A glycine sits within a helix of the target, a DUF930 domain-containing protein. Having no side chain, it leaves a shallow dip in a surface that mixes charged and nonpolar residues.

Target sequence: MKSTLLSIALIALALTPALARQNSKSSRTEAGLAKLAPADRFQQACDIELMERLRHESRPYKPDSVIAYALGDPHVSGDTLEGDGGAFRSGGIWYQYSFTCEATPDRMKVISLEYRVGEAVPRDQWDSHGLSIH

The starting design, a 68-residue minibinder: SRSEIRRRLIRRLERELEEDGARLISYDGDDDDDEAYITYEKDGEEKAALVFFDDDDFYVIYLGNVLQ

The predicted pose of the binder on its target:
Amino acid sequence: MKSTLLSIALIALALTPALARQNSKSSRTEAGLAKLAPADRFQQACDIELMERLRHESRPYKPDSVIAYALGDPHVSGDTLEGDGGAFRSGGIWYQYSFTCEATPDRMKVISLEYRVGEAVPRDQWDSHGLSIH
Amino acid sequence: SRSEIRRRLIRRLERELEEDGARLISYDGDDDDDEAYITYEKDGEEKAALVFFDDDDFYVIYLGNVLQ
């Protein structure tokens, strides 16, 4: 009776290399951002990342407009842009949000974005904040 | 088909620009990609935007004037 089979199942939990560019922009996005002054580029890069994140939440939004200064101006500190007065529109409703966005020094790429979606902005306040129905 | 859906979305984009008093000038995108770069004219100024397609819809990020 032959009973000795040495089976070495080497299950390498090889972590696939994380695609470090999961949030990289296409060449068209890069061309568009490159035409902006650095301060505008910073804001637009952060806005693009926010809208992408909102579409991929577990209960996704369908944002079609974003105004990061609607309820208060963002401000820059080093390579960080932050604000607590943003609003985005999804499904015909404006929601407020706060954010902290870090980008590369050339403002071409977002390194990190943290954000929190707050309450819907009451409809009777939309005009005073420049929030449109369209 | 995906190409037919894309063409309908681009026609809808052009119509929505026209309803807002604007006119599409150029469109730089491929049917395989989920984003495009456009220019349009509004109030005598040429402006740029990025368009992102998702399923049967799209959204736009406005970049400002292209006079640079």
């Amino acid at each position: 009776m032959k009973s000795t089979l040495l089976s070495i199942a080497l299950i390498a939990l090889a972590l696939t290399p994380a695609l470090a560019r999961q949030n990289s922009k296409s060449s068209r996005t890069e061309a568009g951002l490159a035409k902006l002054a650095p301060a505008d580029r910073f804001q637009q890069a952060c806005d693009i990342e926010l809208m992408e994140r909102l579409r991929h939440e577990s209960r996704p939004y369908k944002p079609d407009s974003v105004i990061a200064y609607a309820l208060g101006d963002p401000h820059v500190s080093g390579d960080t842009l932050e604000g607590d007065g943003g609003a985005f529109r999804s499904g015909g409703i404006w929601y407020q949000y706060s954010f902290t966005c870090e980008a590369t020094p050339d403002r071409m790429k977002v390194i990190s974005l943290e954000y929190r979606v707050g309450e819907a902005v009451p409809r009777d306040q939309w005009d005073s904040h420049g929030l449109s129905i369209h | 088909s995906r190409s037919e859906i894309r063409r309908r979305l681009i026609r809808r984009l052009e119509r929505e620009l026209e309803e807002d008093g604007a006119r599409l000038i150029s469109y730089d995108g491929d049917d395989d990609d989920d984003e495009a770069y456009i220019t349009y004219e509004k109030d005598g100024e040429e402006k740029a935007a990025l368009v992102f397609f998702d399923d049967d819809d799209f959204y736009v990020i406005y970049l400002g004037n292209v006079l640079q």

All structures and binding effects described here are computed, and none is measured at the bench. Each round mutates the template, meaning the best design so far. Residues belong to the binder unless identified as the target's.

## Round 1: L50F

L50F, in the third strand, is predicted to be helpful and joins the template. The starting design has no reliable placement on the target, whereas F50 now rests against target G32, Q44 and I48. A broad, flat ring probably fills the space over the glycine better than leucine does.

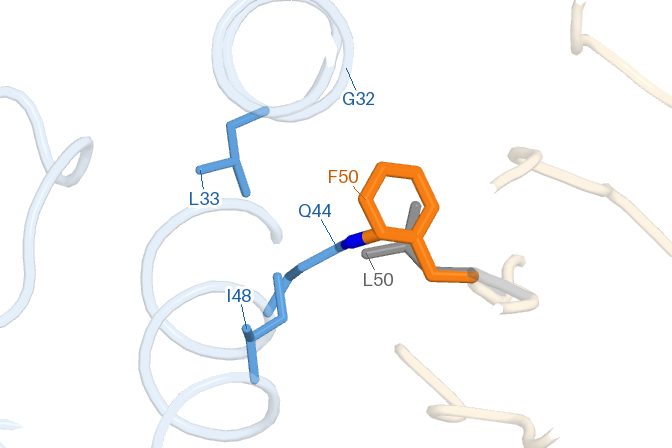
L50F beside target G32, L33, Q44 and I48 (blue), with the old side chain (gray) overlaid on the new pose and the new one in orange. The close-ups each come from a single predicted structure, whose polar contacts are dashed; the text counts only contacts that most of the models share.

## Round 2: D20H and I61Y

D20H in the helix and I61Y in the fourth strand make the modelled interaction weaker. In the template, D20 hydrogen-bonds to target H134, and I61 lies against target D47, I48 and M51. The variant cannot be placed reliably, and either mutation could be responsible. Neither is kept.

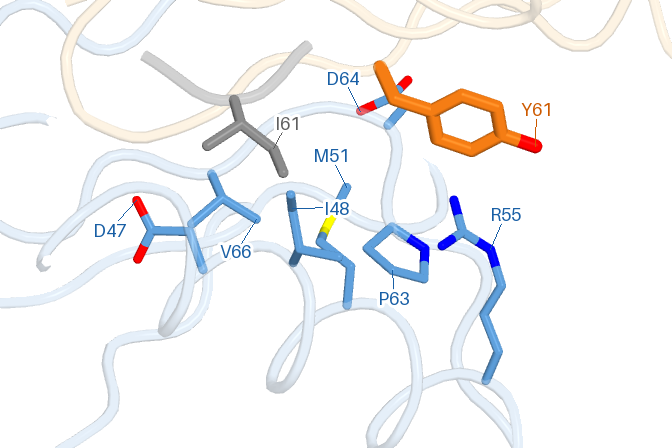
I61Y overlaid on the earlier pose, near target D47, I48 and M51.

## Round 3: E35D and G64F

With E35D in the second strand and G64F in the tail, the modelled interaction gets much stronger. D35 keeps the hydrogen bond to target T29 and adds a salt bridge to target R28. Where G64 only grazes target Y69, F64 lies against target D40, Q43 and Q44, with a backbone hydrogen bond to the last.

The binder shifts, bringing Y37 onto target G32 and F50 onto target L33, while E19 leaves target H134. A better-placed charge and a newly buried ring may both contribute, but their effects cannot be separated here. Both enter the template.

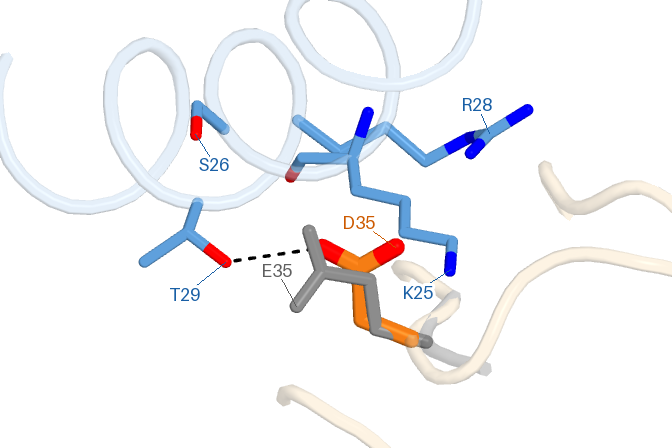
E35D near target R28 and T29, with the old binder overlaid on the new pose.

## Round 4: I61W and L63Q

Pairing I61W with the tail mutation L63Q is predicted to be very harmful. W61 still meets target I48 and M51 and adds a hydrogen bond to target Q44, but Q63 gives up leucine's contacts with target G32 and L36. The binder moves, and F64 leaves target D40 and Q43. Extra bulk, lost nonpolar contact or both may explain the decline.

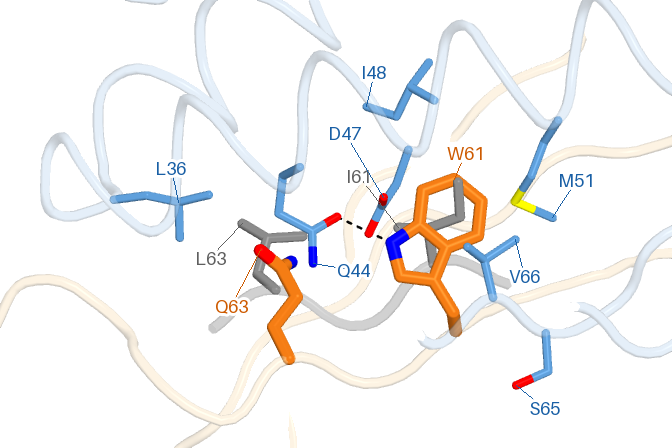
I61W and L63Q among target L36, Q44, I48 and M51.

## Round 5: V66A

V66A shortens a tail side chain, and the modelled interaction gets much weaker. Valine leans on target K35, while alanine finds no lasting partner. F64 also loses its backbone hydrogen bond to target Q44, suggesting that valine helps hold the neighbouring tail in place.

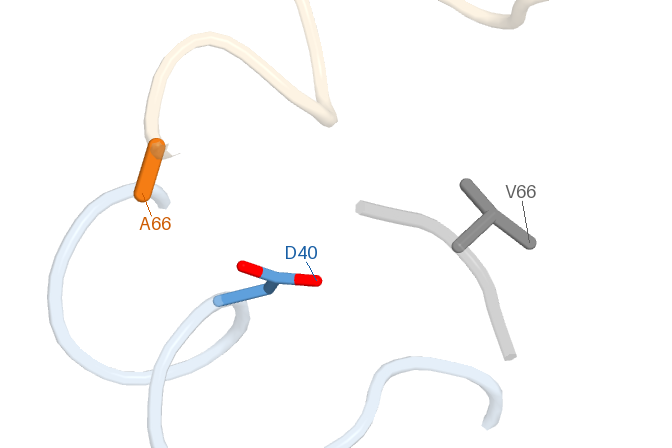
V66A near target D40, with the old binder overlaid on the new pose.

## Round 6: D35Q

D35Q is predicted to do considerable harm. Glutamine preserves the hydrogen bond to target T29 but, being neutral, cannot form the salt bridge to target R28. The pose changes, and D28 loses its backbone hydrogen bond to that arginine. Hydrogen bonding alone seems a poor substitute for aspartate's charge.

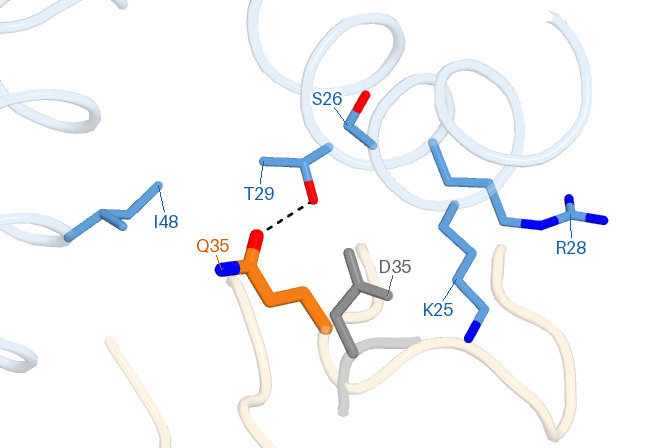
D35Q beside target K25, R28 and T29.

## Round 7: D34R

Reversing a loop charge with D34R leaves the modelled interaction far weaker. D34 has no steady partner in this template, and R34 gains a salt bridge to target E52. Meanwhile, L63 leaves target G32, V66 leaves target K35, and F64 loses its backbone hydrogen bond. The new pair apparently fails to repay these losses.

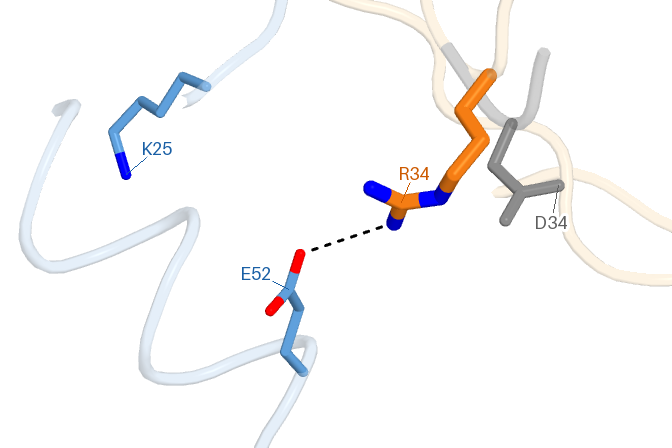
D34R with target K25 and E52.

## Round 8: D32T

In the same loop, D32T is predicted to be very harmful. Aspartate forms a salt bridge with target R21, whereas threonine makes no stable contact. Losing the charge is the likely cost, since this acidic loop faces a basic stretch of the target.

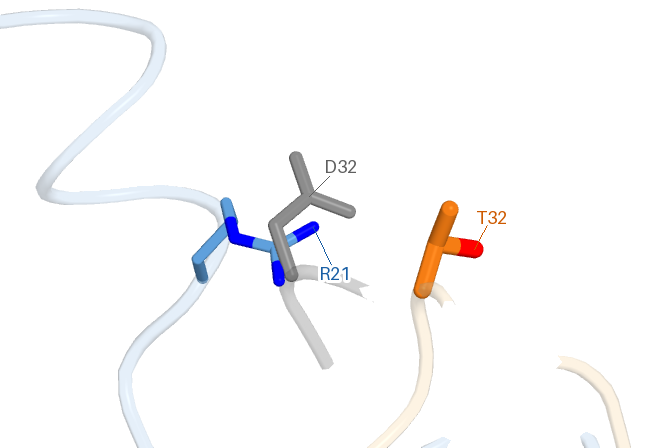
D32T near target R21.

## Round 9: F50Y

F50Y adds a hydroxyl to the ring, and the modelled interaction becomes much weaker. F50 nestles among target T29, G32, L33 and I48, but Y50 retains only the threonine contact as the binder shifts. This largely nonpolar spot probably lacks the room or the hydrogen-bonding partner that a buried hydroxyl needs.

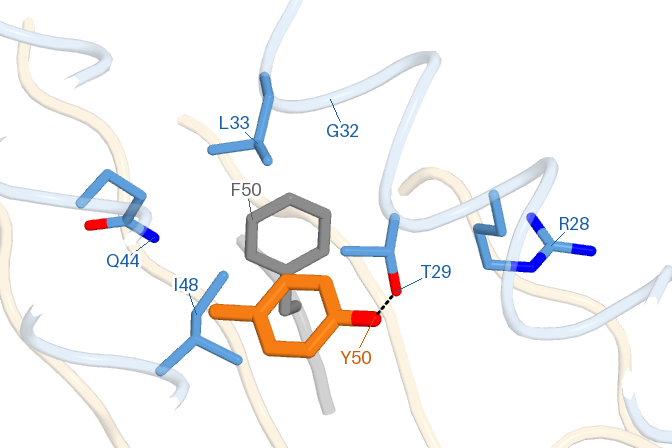
F50Y among target T29, G32, L33 and I48.

## Round 10: L63F and N65E

Together, the tail mutations L63F and N65E are predicted to be highly harmful. F63 keeps target L36 but trades target G32 for target Q44. Position 65 only brushes the surface before and after, and F64 loses contact with target D40 and Q43. The larger ring may displace the tail, or the glutamate may be repelled by target D40.

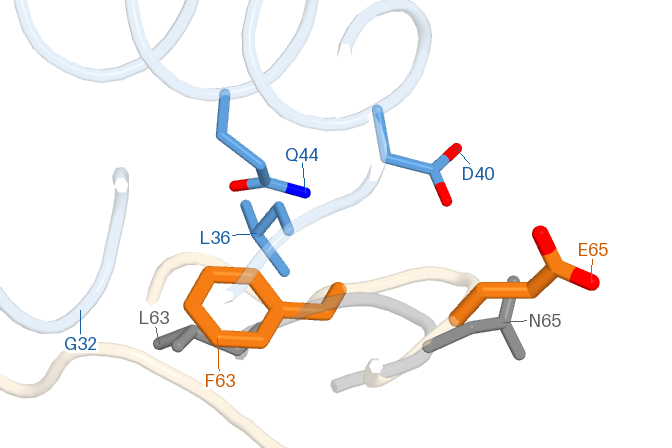
L63F and N65E near target G32, L36, D40 and Q44.

## Round 11: D35Y

After D35Y, the modelled interaction is far weaker. Tyrosine lies against target R28 and T29 and hydrogen-bonds to the arginine's backbone, but the salt bridge is gone. The binder shifts and Y37 leaves target G32. As with glutamine, neutral contacts appear unable to replace aspartate.

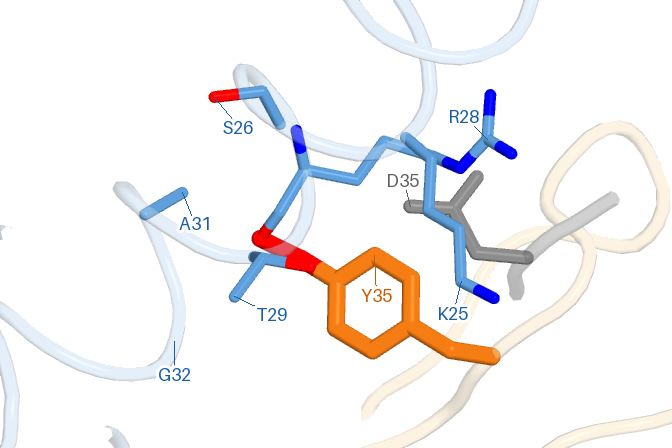
D35Y beside target R28, T29 and G32.

## Round 12: D54R and Y59L

D54R and Y59L, in the third and fourth strands, are predicted to be very harmful as a pair. D54 forms a salt bridge with target R55; R54 pairs with target E52 instead but brings a positive charge close to that arginine. L59 keeps target M51 and D64 while exchanging target R55 for target P63. Repulsion and the missing ring are both plausible causes.

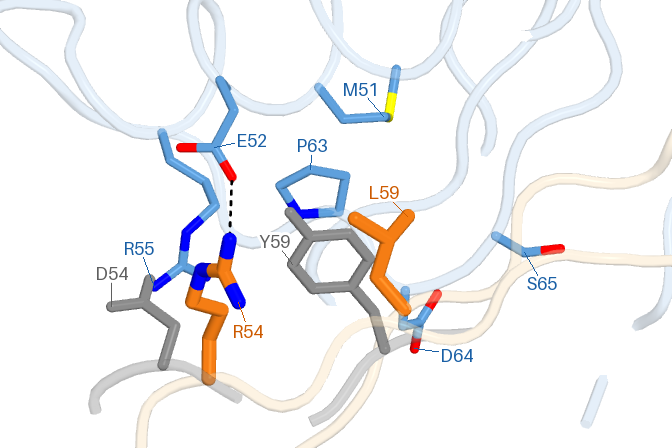
D54R and Y59L around target M51, E52, R55 and D64.

## Round 13: L67M

Near the end of the tail, L67M makes the modelled interaction weaker. Leucine touches target K35, L36 and A37 and shares a backbone-to-backbone hydrogen bond with the lysine. Methionine holds none of these contacts, perhaps because its flexible, unbranched chain seats the tail less securely.

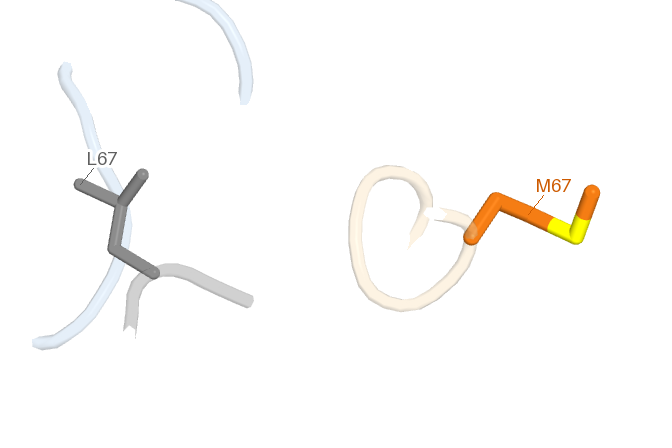
L67M with the old binder overlaid on the new pose and no target residue near enough to draw.

## Round 14: N65L and V66N

The combination of N65L and V66N is predicted to be very harmful. L65 makes fuller contact with target D40 than asparagine does, but N66 loses valine's contact with target K35. In the altered pose, F50 also leaves target I48. The result agrees with V66A, although either mutation could contribute.

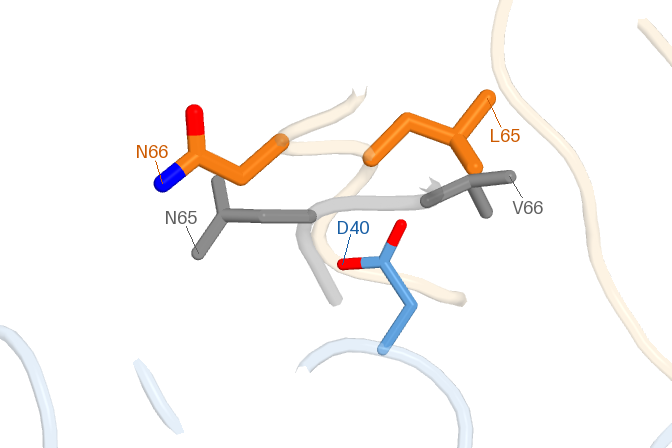
N65L and V66N near target D40, with the old binder overlaid on the new pose.

## Round 15: D35A and I61P

With D35A and I61P, the modelled interaction gets much weaker, and no dependable pose remains. Alanine cannot make aspartate's bonds to target R28 and T29. Proline replaces the side chain lying on target I48 and M51 and, lacking a backbone NH, may also disrupt the strand. Their shares of the harm are unknown.

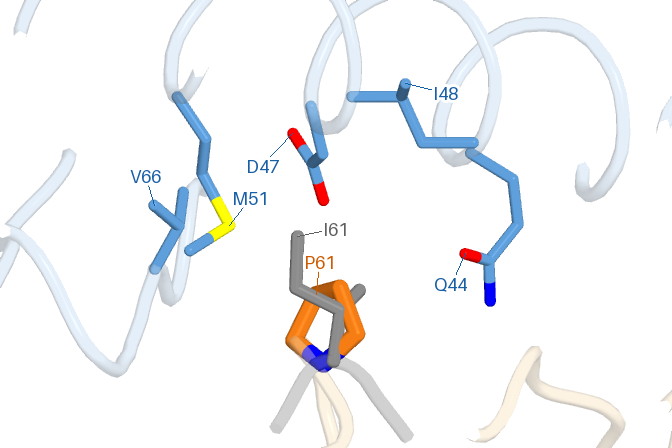
I61P near target Q44, D47, I48 and M51.

## Round 16: N65H

N65H is predicted to be highly harmful. Asparagine skims target K35, L36 and D40, and histidine similarly skims target D40 and Y69, so direct contacts explain little. The cost may be indirect, since Y62 loses its backbone hydrogen bond to target Q44 and F64 leaves target D40.

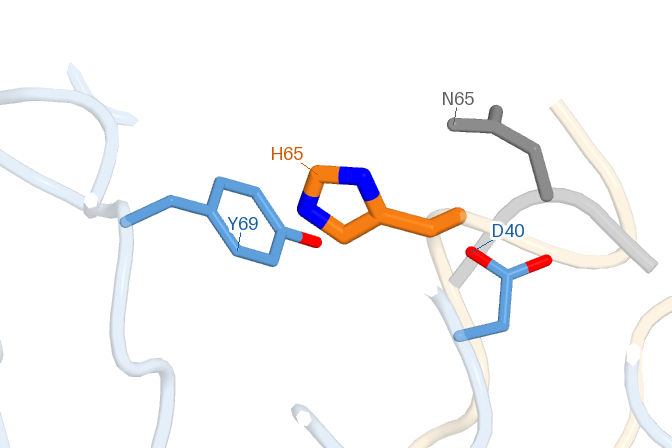
N65H near target D40 and Y69, with the old binder overlaid on the new pose.

## Round 17: L63Y and V66N

Combining L63Y with V66N makes the modelled interaction far weaker. Y63 gives up target G32 and L36 for a glancing contact with target Q44, and N66 leaves target K35. Both F64 and L67 lose their backbone hydrogen bonds to the target, suggesting that the pair unseats the tail.

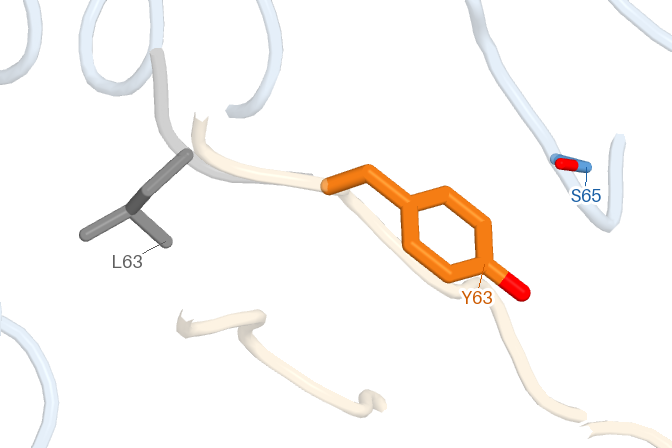
L63Y near target S65, with the old binder overlaid on the new pose.

## Round 18: E14R

E14R, in the helix, is predicted to be helpful and joins the template, which is otherwise unchanged since round 3. Neither side chain touches the target steadily, so contacts do not explain the gain. An effect on the binder's own fold or overall charge is possible.

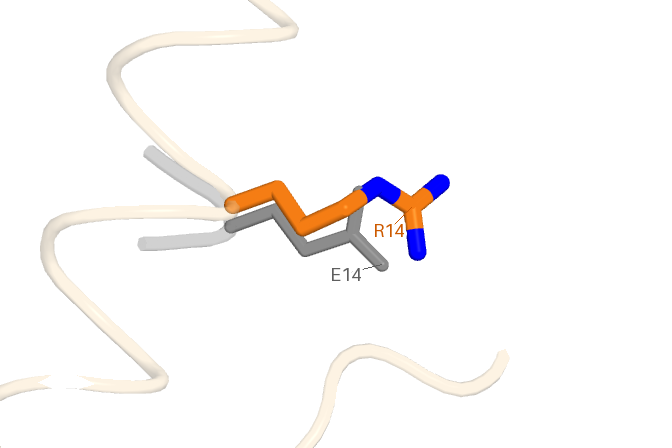
E14R, with no target residue near enough to draw.

## Round 19: Y59D

Y59D leaves the modelled interaction much weaker and is not kept. Tyrosine spans target M51, R55 and D64, whereas the variant has no reliable placement. Aspartate probably suffers both from losing the ring's surface and from bringing a negative charge near target D64.

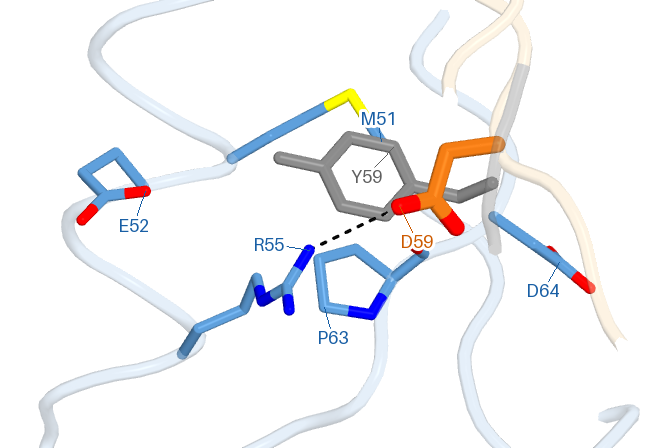
Y59D beside target M51, R55 and D64.

## What the target asks of a binder

The best design is the round 18 template, which carries E14R, E35D, L50F and G64F. Its modelled interaction is much stronger than that of the starting design, and its interface is predicted with confidence.

Final sequence: SRSEIRRRLIRRLRRELEEDGARLISYDGDDDDDDAYITYEKDGEEKAAFVFFDDDDFYVIYLFNVLQ

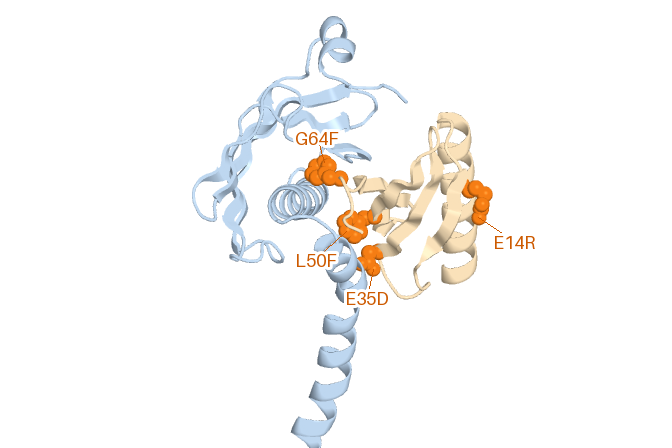
The final complex, with the target in pale blue, the binder in pale orange and the side chains that differ from the start as orange spheres.

The predictions favor acidic side chains facing the target's arginines. D28, D30, D33 and D35 gather around target R28, with D35 also hydrogen-bonding to target T29, and D54 pairs with target R55. Aspartate is also favored over threonine at position 32, although its salt bridge is not among the final contacts.

In the centre, they favor nonpolar shapes that fit closely: phenylalanine at 50 over target G32, L33 and I48, isoleucine at 61 against target I48 and M51, and tyrosine at 59 across target M51 and R55. In the tail, they favor F64 against target D40, Q43 and Q44, with branched nonpolar residues at 63, 66 and 67 along target K35 to A37. Backbone hydrogen bonds from Y62, F64 and L67 appear to secure this stretch. The evidence for positions 54, 61 and 63 comes only from paired mutations, so those preferences are less certain.

The predictions argue against removing the negative charge at 32, 34 or 35, adding a hydroxyl at 50, putting aspartate at 59, and making even modest changes that unsettle the tail. A new contact is best weighed against those lost elsewhere in the modelled interface.